# Tuning a nanobody against a DUF2849 protein

The target is a DUF2849 domain-containing protein from the bacterial family Novispirillaceae, and the sequence used here may be just one domain of it.

Target sequence: MSKTFVTANRLTDGLVVFRTADGAWSTAYADAALYDDSAAEVAAASSEATVVVGVYAVEVEQAEDGSWQPLTTRERIRVLGPSIAYQRSA

The binder is a 114-residue nanobody, which starts as: QVQLVESGGGLVQAEGSLRLSCLVSGDISSGYDMGWYRQAPGKQREFVARISYRGTTEYADSVRGRFTISKDNSKKTLYLQMGSLQPEDTAVYYCRLETPRGYWGQGTQVTVSS

Folding the sequences together gives this model.
Amino acid sequence: MSKTFVTANRLTDGLVVFRTADGAWSTAYADAALYDDSAAEVAAASSEATVVVGVYAVEVEQAEDGSWQPLTTRERIRVLGPSIAYQRSA
Amino acid sequence: QVQLVESGGGLVQAEGSLRLSCLVSGDISSGYDMGWYRQAPGKQREFVARISYRGTTEYADSVRGRFTISKDNSKKTLYLQMGSLQPEDTAVYYCRLETPRGYWGQGTQVTVSS
Repeated sequence: MSKTFVTANRLTDGLVVFRTADGAWSTAYADAALYDDSAAEVAAASSEATVVVGVYAVEVEQAEDGSWQPLTTRERIRVLGPSIAYQRSA
Repeated sequence: QVQLVESGGGLVQAEGSLRLSCLVSGDISSGYDMGWYRQAPGKQREFVARISYRGTTEYADSVRGRFTISKDNSKKTLYLQMGSLQPEDTAVYYCRLETPRGYWGQGTQVTVSS
């Protein structure tokens, strides 16, 4: 079962942000909306050049605990943020 | 803050029907997918049904044709109409807001007697 989320970088501070269902941006991956087909949402969000840059969609899969996780290591790192240092150290 | 509150569970005889409700409260839009899951004693929580933000529905094979998921965005309420209930449907039923982490309700008990 496959879903996507839409992500970008916020212009004001460069932070990774995630598109929410109400059309806002959040720095928390937990708030991301999940889409069956995000092409229209990527197009809509890309017109917000004064707010964010680098809008794209990321595919996720549902883990056993119900959470939705990116398929690739690169994108898992993106959504984990500060916690990546702990994973590398362990 | 987001809260999900399930209701409508209870004891019902086999072949009976129940309608579950899930009220979503808090500062969150109706644009997220929502789903129903269930957990029988001693088993892992399993998927039952999902409705997308666009209204497309998806069902586990074990409930297809017997259960119907729906929502009323104006009331922020998710529904599960359960028909032709069997003892195997006995479980705690949870609604879920389908964000990456997920928000769960507290669950409502459904017990189907033979």

The site centers on the target's stretch from Tyr29 to Asp36, together with Met1, Lys3, Ala21 and the strand residues Gln62, Gly66 and Trp68. The nanobody meets it mainly through its three binding loops, CDR1, CDR2 and CDR3. Numbering is sequential along each chain and follows no antibody scheme.

Every structure and change in binding described here is computed from modelled interfaces, and none is measured. Each mutant is built on and compared with the best design so far, called the parent. Substituted residues always belong to the nanobody.

1. The first mutant combines D33N, P100L and R101Y. Asp33 in CDR1 forms a salt bridge with target Lys3. In CDR3, Pro100 nestles against target Tyr29, Ala30, Ala32 and Leu34, while Arg101 touches Ala30. For this trio, the model expects binding to fall. No reliable bound structure emerges, so the loss cannot be traced to any one substitution.

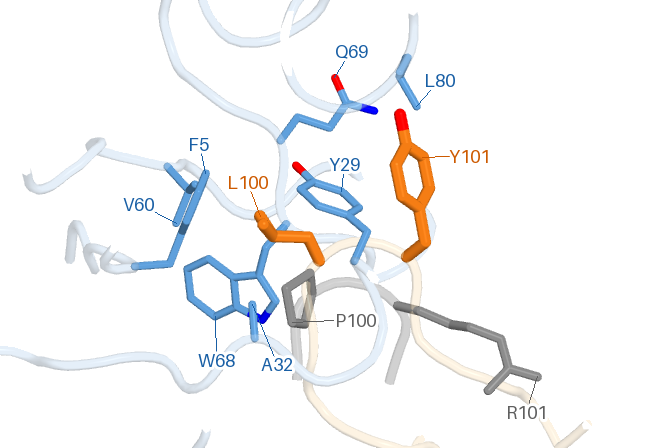
P100L and R101Y near target Tyr29, Ala32 and Trp68, with old side chains in gray, new ones in orange and target residues in blue. Each close-up shows one of several predicted models, with close polar atoms joined by dashes; the text goes by what most predictions agree on, which may be fewer bonds.

2. Next come R50Y, S52H and R101W. In CDR2, Arg50 lies against target Met1 and hydrogen-bonds to Gln62, while Ser52 only grazes target Asp36. Arg101 rests on target Ala30. By the model's reckoning, this mutant is a weaker binder than the parent. Its placement is uncertain, though three new rings may be hard to accommodate.

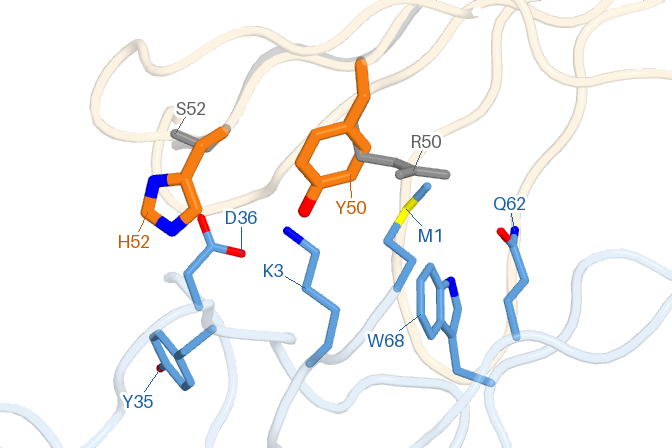
R50Y and S52H overlaid on the parent's pose, near target Met1, Asp36 and Gln62.

3. S29N, Y32F and Y53L alter CDR1 and CDR2. Ser29 touches target Ala21, Tyr32 hydrogen-bonds to the target backbone at Ala21 and Asp31, and Tyr53 leans on target Tyr35. Per the model, the combination probably lowers affinity. Phenylalanine lacks tyrosine's hydrogen-bonding hydroxyl, but without a dependable structure that is only one possible cause.

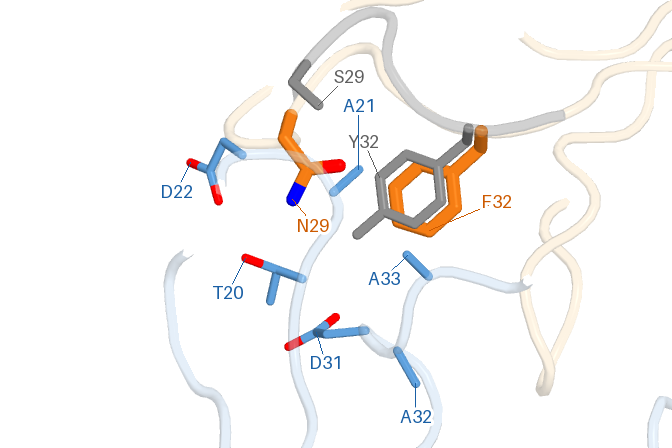
Y32F and S29N beside target Ala21, Asp22 and Asp31.

4. P100W changes only the proline that sits among target Tyr29, Ala30, Ala32 and Leu34 and shares a backbone hydrogen bond with Trp68. The calculations indicate that it disfavors complex formation. The model cannot place the mutant with confidence. Tryptophan may be too large here, or the loop may need proline's rigidity.

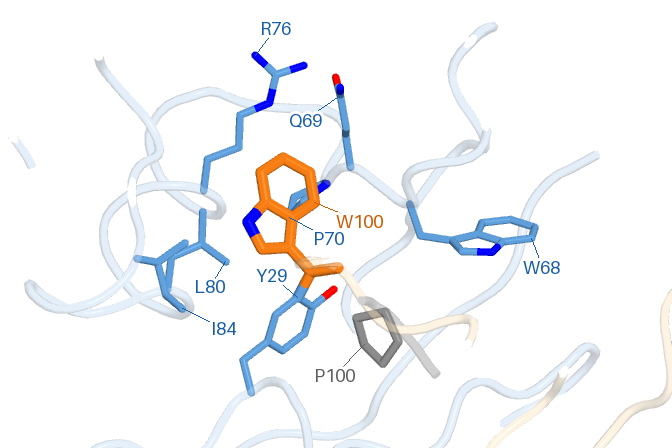
P100W with target Tyr29, Trp68 and Pro70.

5. This mutant carries Y32K, R50W and P100L, one substitution per loop. Tyr32 rests on target Ala21 and Ala33, Arg50 reaches target Met1 and Gln62, and Pro100 covers the patch around target Tyr29. The modelled complex appears less stable than the parent's. Its contacts are unresolved, and any of the three changes could be responsible.

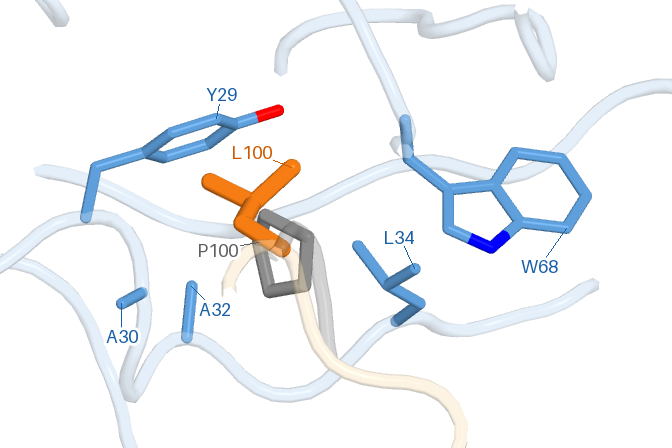
P100L overlaid on the parent's pose, among target Tyr29, Ala30, Ala32 and Leu34.

6. R50D, E98L and P100T arrive together. Arg50 hydrogen-bonds to target Gln62, Glu98 in CDR3 does the same with target Trp68, and Pro100 sits on its largely nonpolar patch. The model expects binding to drop. It offers no trustworthy geometry, although giving up two hydrogen-bonding side chains and the proline at once is plausibly costly.

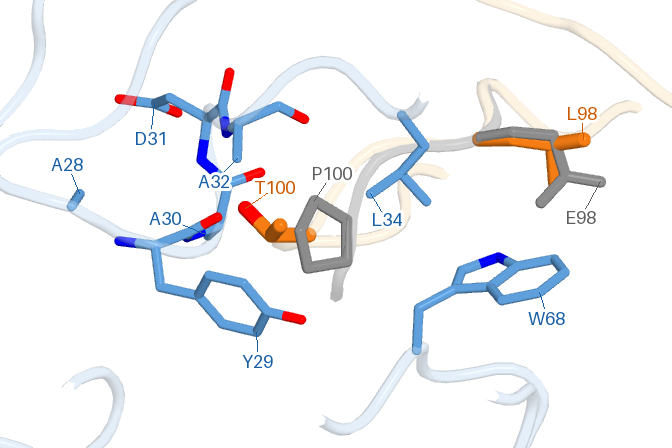
P100T and E98L overlaid on the parent's pose, near target Tyr29, Leu34 and Trp68.

7. S52G, E98Y and R101Y replace the serine that brushes target Asp36, the glutamate bonded to target Trp68 and the arginine on target Ala30. The model reckons this mutant a weaker binder than the parent, which is still the starting design. There are no reliable new contacts to explain why.

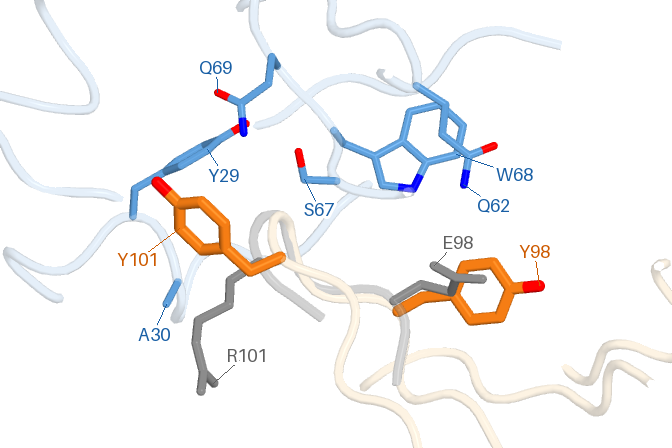
R101Y and E98Y with target Ala30, Gln62 and Trp68.

8. The next set is R50N, R96K and G102P. Arg50 contacts target Met1 and Gln62. In CDR3, Arg96 hydrogen-bonds to the backbone of target Gly66, and Gly102 has no lasting partner. Per the model, the set probably boosts affinity, and this mutant becomes the parent. Asn50 keeps the Met1 contact but lets go of Gln62, which Lys96 now bonds to while still holding Gly66. Pro102 settles against target Gly66 and Ser67, and the nanobody's Glu98 gains packing with target Lys3 and Trp68. A closer fit of CDR3 may explain the gain, though no substitution can claim it alone.

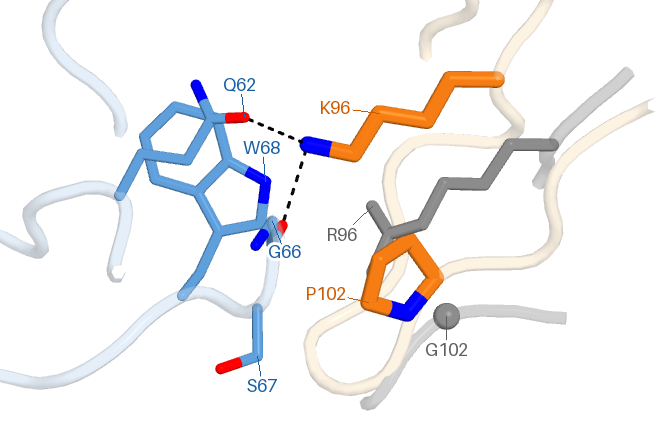
R96K and G102P beside target Gln62, Gly66 and Ser67.

9. D33Q swaps the aspartate paired with target Lys3 for a longer, neutral amide. The calculations indicate that this strongly disfavors complex formation. No convincing bound arrangement is found. Because the substitution comes alone, it suggests that the aspartate's charge, its short reach or both matter beside Lys3.

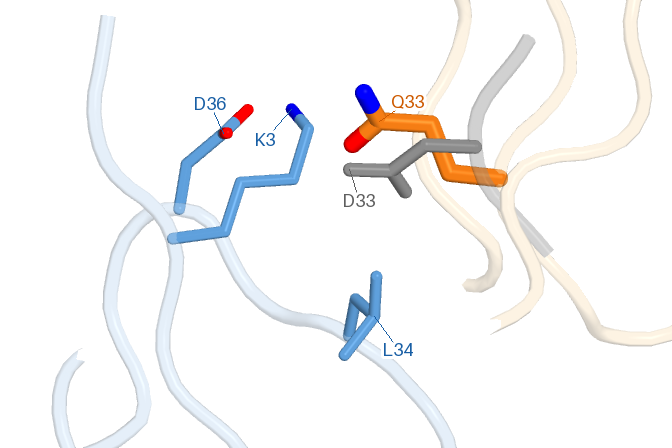
D33Q with target Lys3, Leu34 and Asp36.

10. This mutant brings E58S, E98F and P102E. Glu58 in CDR2 touches target Met1, Glu98 lies against target Lys3 and hydrogen-bonds to Trp68, and Pro102 contacts target Gly66 and Ser67. The modelled complex appears far more stable than the parent's, so all three are carried forward. Phe98 fits against target Met1, Lys3 and Trp68 and makes a backbone hydrogen bond with Leu34, while Ser58 and Glu102 make no persistent contact. Elsewhere, the nanobody's Ser29 and Asp33 gain contacts, Tyr32 loses some, and Lys96 releases target Gln62. Burying a ring among methionine, tryptophan and lysine's hydrocarbon stem is a likely contributor, but E98F is not tested alone.

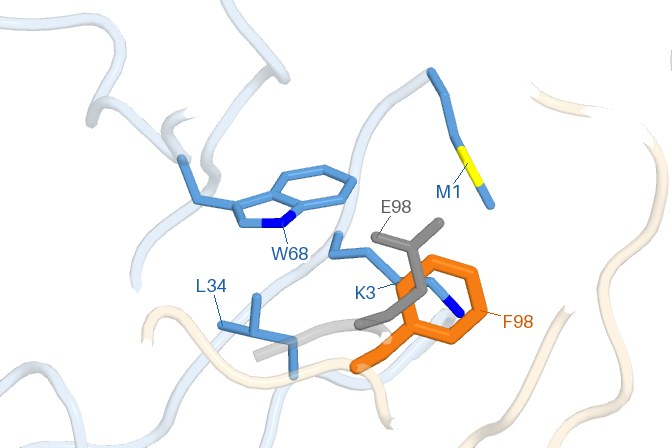
E98F among target Met1, Lys3, Leu34 and Trp68.

11. N50R and F98E restore two starting residues, alongside P100L. In this parent, Asn50 touches target Met1 and hydrogen-bonds to Lys3 and Asp36, Phe98 sits against target Met1, Lys3 and Trp68, and Pro100 holds its usual patch. The model expects binding to fall sharply. It settles on no clear pose, perhaps because polar and nonpolar contacts are disturbed together.

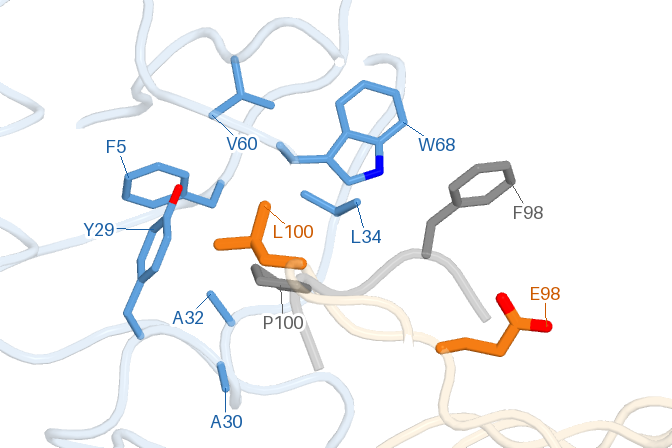
P100L and F98E near target Tyr29, Leu34 and Trp68.

12. Y53R replaces a CDR2 tyrosine that leans on target Tyr35 and Glu41 and hydrogen-bonds to the latter. By the model's reckoning, the mutant is a stronger binder than the parent, and it takes over that role. Arg53 still lies along Tyr35, now hydrogen-bonds to it, and forms a salt bridge with Glu41. The backbone of nanobody Gly31 also bonds to Tyr35, while Ser29 gives up contacts with target Ala21 and Asp22. Arginine probably suits this spot because it offers the glutamate an opposite charge while its long side chain preserves the packing.

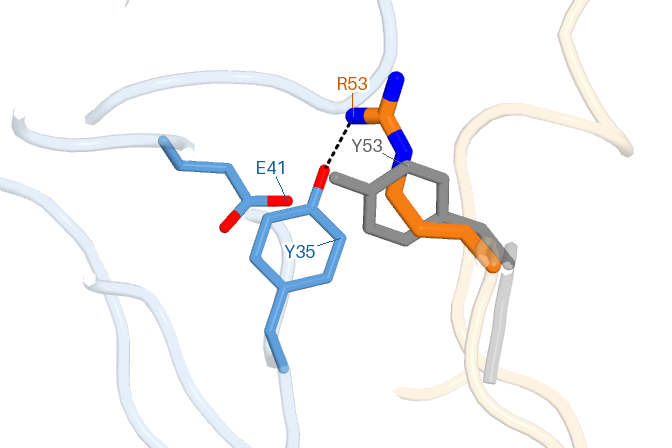
Y53R with target Tyr35 and Glu41.

13. Next are G31L, D33N and T99Q. Gly31 bonds through its backbone to target Tyr35, Asp33 engages target Lys3, Tyr35 and the Asp36 backbone, and Thr99 hydrogen-bonds to the target backbone at Ala30 and Ala32. Per the model, affinity probably drops a great deal. The new contacts cannot be read reliably. Neutralizing Asp33 echoes D33Q, though the two bulkier replacements may also contribute.

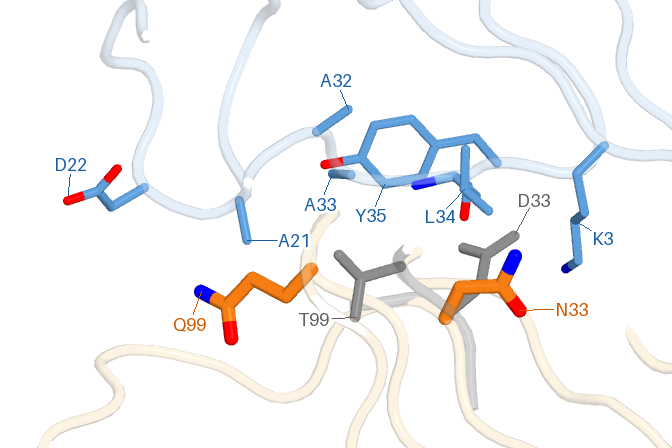
D33N and T99Q overlaid on the parent's pose, near target Lys3, Ala32 and Tyr35.

14. Y32K, D33H and R54N change the tyrosine on target Ala21 and two salt-bridging residues: Asp33, paired with target Lys3, and Arg54, paired with target Glu41. The calculations indicate that complex formation is heavily disfavored. The bound geometry is left uncertain, but losing both charge pairs is a reasonable explanation.

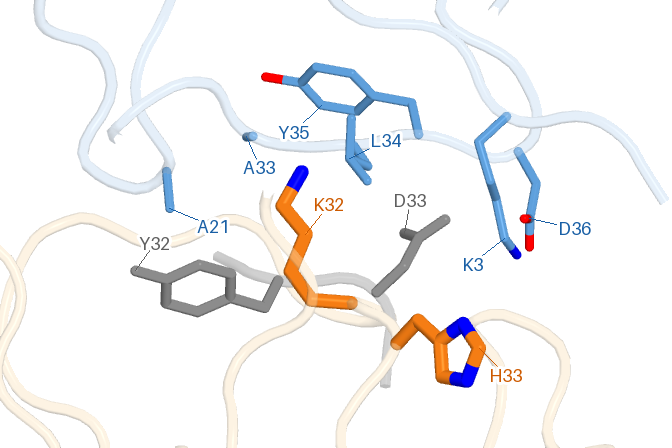
D33H and Y32K beside target Lys3, Ala21 and Asp36.

15. P100I puts a branched, nonpolar side chain in place of the proline on target Tyr29, Ala30, Ala32 and Leu34. Carrying it, the modelled complex appears far less stable than the parent's. Ile100 still touches Tyr29, Ala30 and Leu34, reaches target Trp68, and makes a backbone hydrogen bond with Ala32. However, the nanobody's framework Tyr37 loses its hold on target Gln62, and Thr99 loses its bond to target Ala30. Proline may therefore set a loop shape that other contacts depend on, which local packing cannot replace.

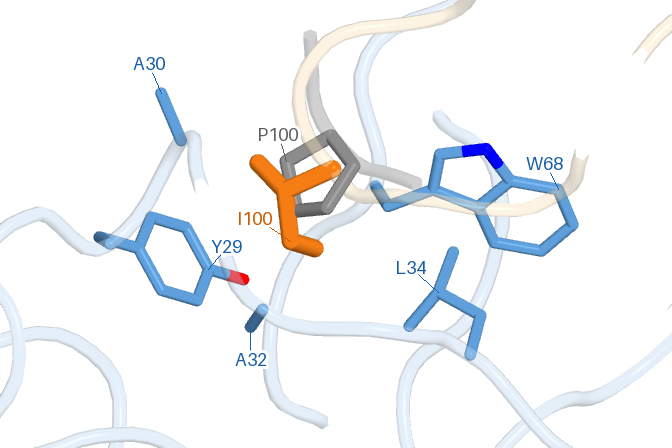
P100I among target Tyr29, Ala30, Leu34 and Trp68.

16. This mutant combines Y32I, N50I and F98Y. Tyr32 touches target Ala21, Asn50 bonds to target Lys3 and Asp36, and Phe98 lies among target Met1, Lys3, Leu34 and Trp68. The model expects binding to fall steeply, and gives no dependable pose. Isoleucine cannot make asparagine's side-chain hydrogen bonds, and a hydroxyl at position 98 may fit poorly.

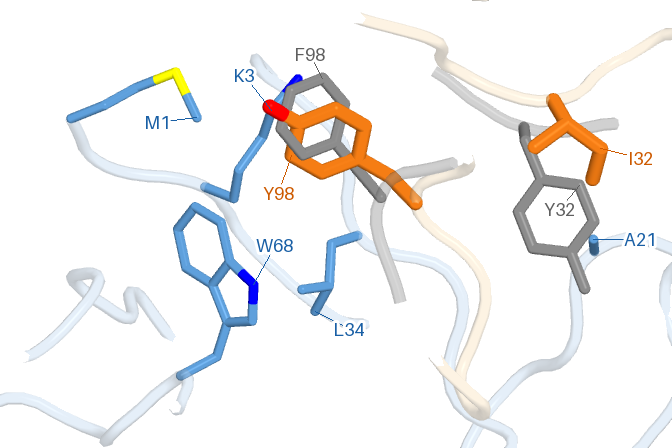
F98Y and Y32I overlaid on the parent's pose, with target Met1, Ala21 and Trp68.

17. N50R alone replaces the asparagine that bridges target Lys3 and Asp36. The model reckons this mutant a much weaker binder than the parent, and cannot position it reliably. Arginine is accommodated here in the starting design, so context seems to matter. In the remodelled interface, a long, positive side chain may crowd or repel Lys3.

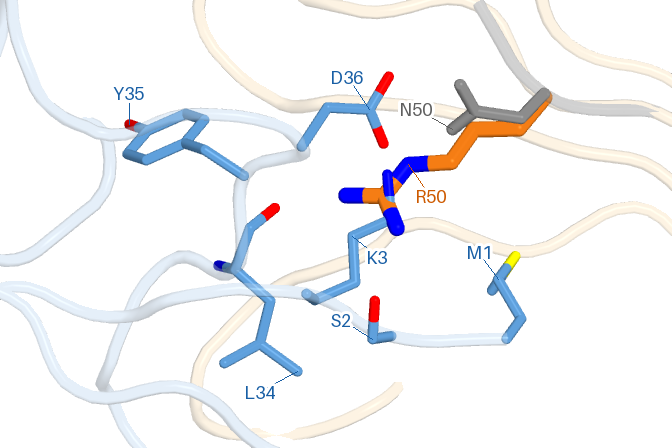
N50R overlaid on the parent's pose, near target Met1, Lys3 and Asp36.

18. G31E, F98R and P100W alter the glycine bonded to target Tyr35 and the two CDR3 residues that share target Leu34. Per the model, they probably lower affinity by a wide margin. No clear structure results. P100W is already predicted to hurt alone in the starting design, and a charge in Phe98's greasy niche may add to the cost.

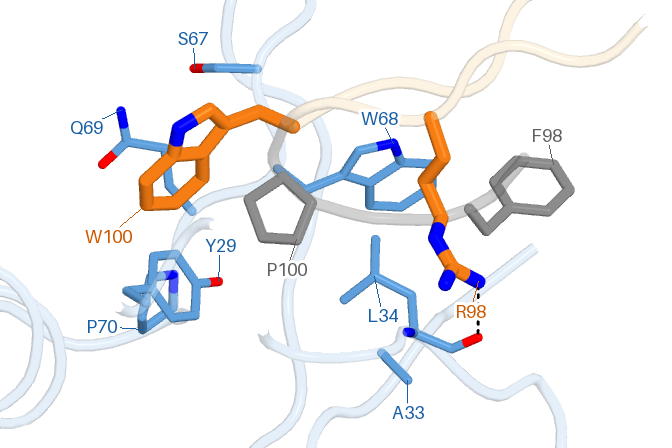
F98R and P100W with target Tyr29, Leu34 and Trp68.

19. G31S, F98Y and P100G revisit the same positions, where Gly31 meets target Tyr35, Phe98 meets target Trp68 and Pro100 meets target Tyr29. The calculations indicate that this set strongly disfavors complex formation. Its contacts remain undetermined, but glycine at position 100 would plausibly sacrifice both packing and rigidity.

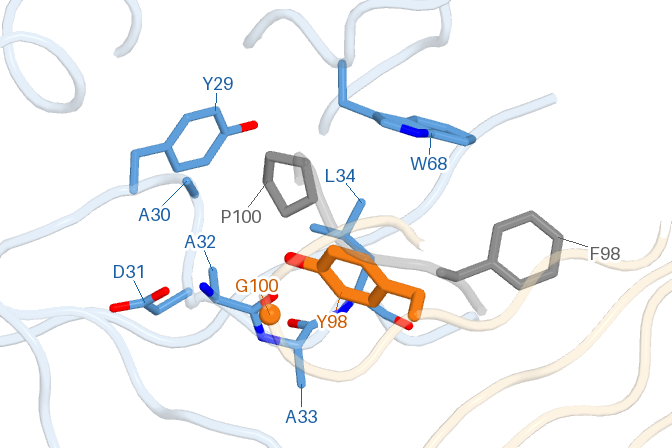
F98Y and P100G overlaid on the parent's pose, near target Tyr29, Leu34 and Trp68.

The best design overall is mutant 12, which differs from the start by R50N, Y53R, E58S, R96K, E98F and G102E. It is predicted to bind far better than the starting nanobody, and its interface is modelled with confidence.

Final sequence: QVQLVESGGGLVQAEGSLRLSCLVSGDISSGYDMGWYRQAPGKQREFVANISRRGTTSYADSVRGRFTISKDNSKKTLYLQMGSLQPEDTAVYYCKLFTPREYWGQGTQVTVSS

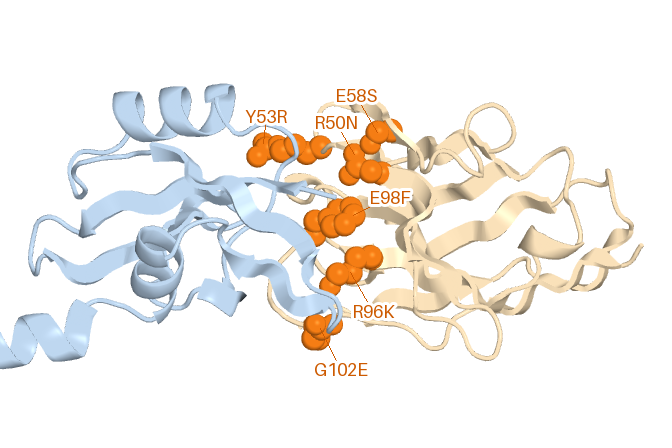
The whole final complex, with the target in pale blue, the nanobody in pale orange and side chains that differ from the start as orange spheres.

What does this target want from a binder? The predictions favor a nonpolar CDR3 core, with phenylalanine at 98 against target Met1, Lys3, Leu34 and Trp68, and proline at 100 against target Tyr29, Ala30, Ala32 and Leu34. Single substitutions support the proline, whereas the case for phenylalanine rests on combined changes. Around them, the nanobody's Thr99 bonds to the target backbone and Arg101 pairs with target Asp31.

Beside that core, the predictions favor well-matched polar side chains: a short acid at 33 for target Lys3, a small amide at 50 to bridge target Lys3 and Asp36, and arginine at 53, joining Arg54 at target Glu41. The nanobody's Gly31, Tyr37 and Phe47 add contacts with target Tyr35, Gln62 and Met1, respectively.

The clearest things to avoid, by these predictions, are replacing Pro100, even with another nonpolar residue, trading Asp33 for a neutral side chain, and returning arginine to position 50 in the final interface.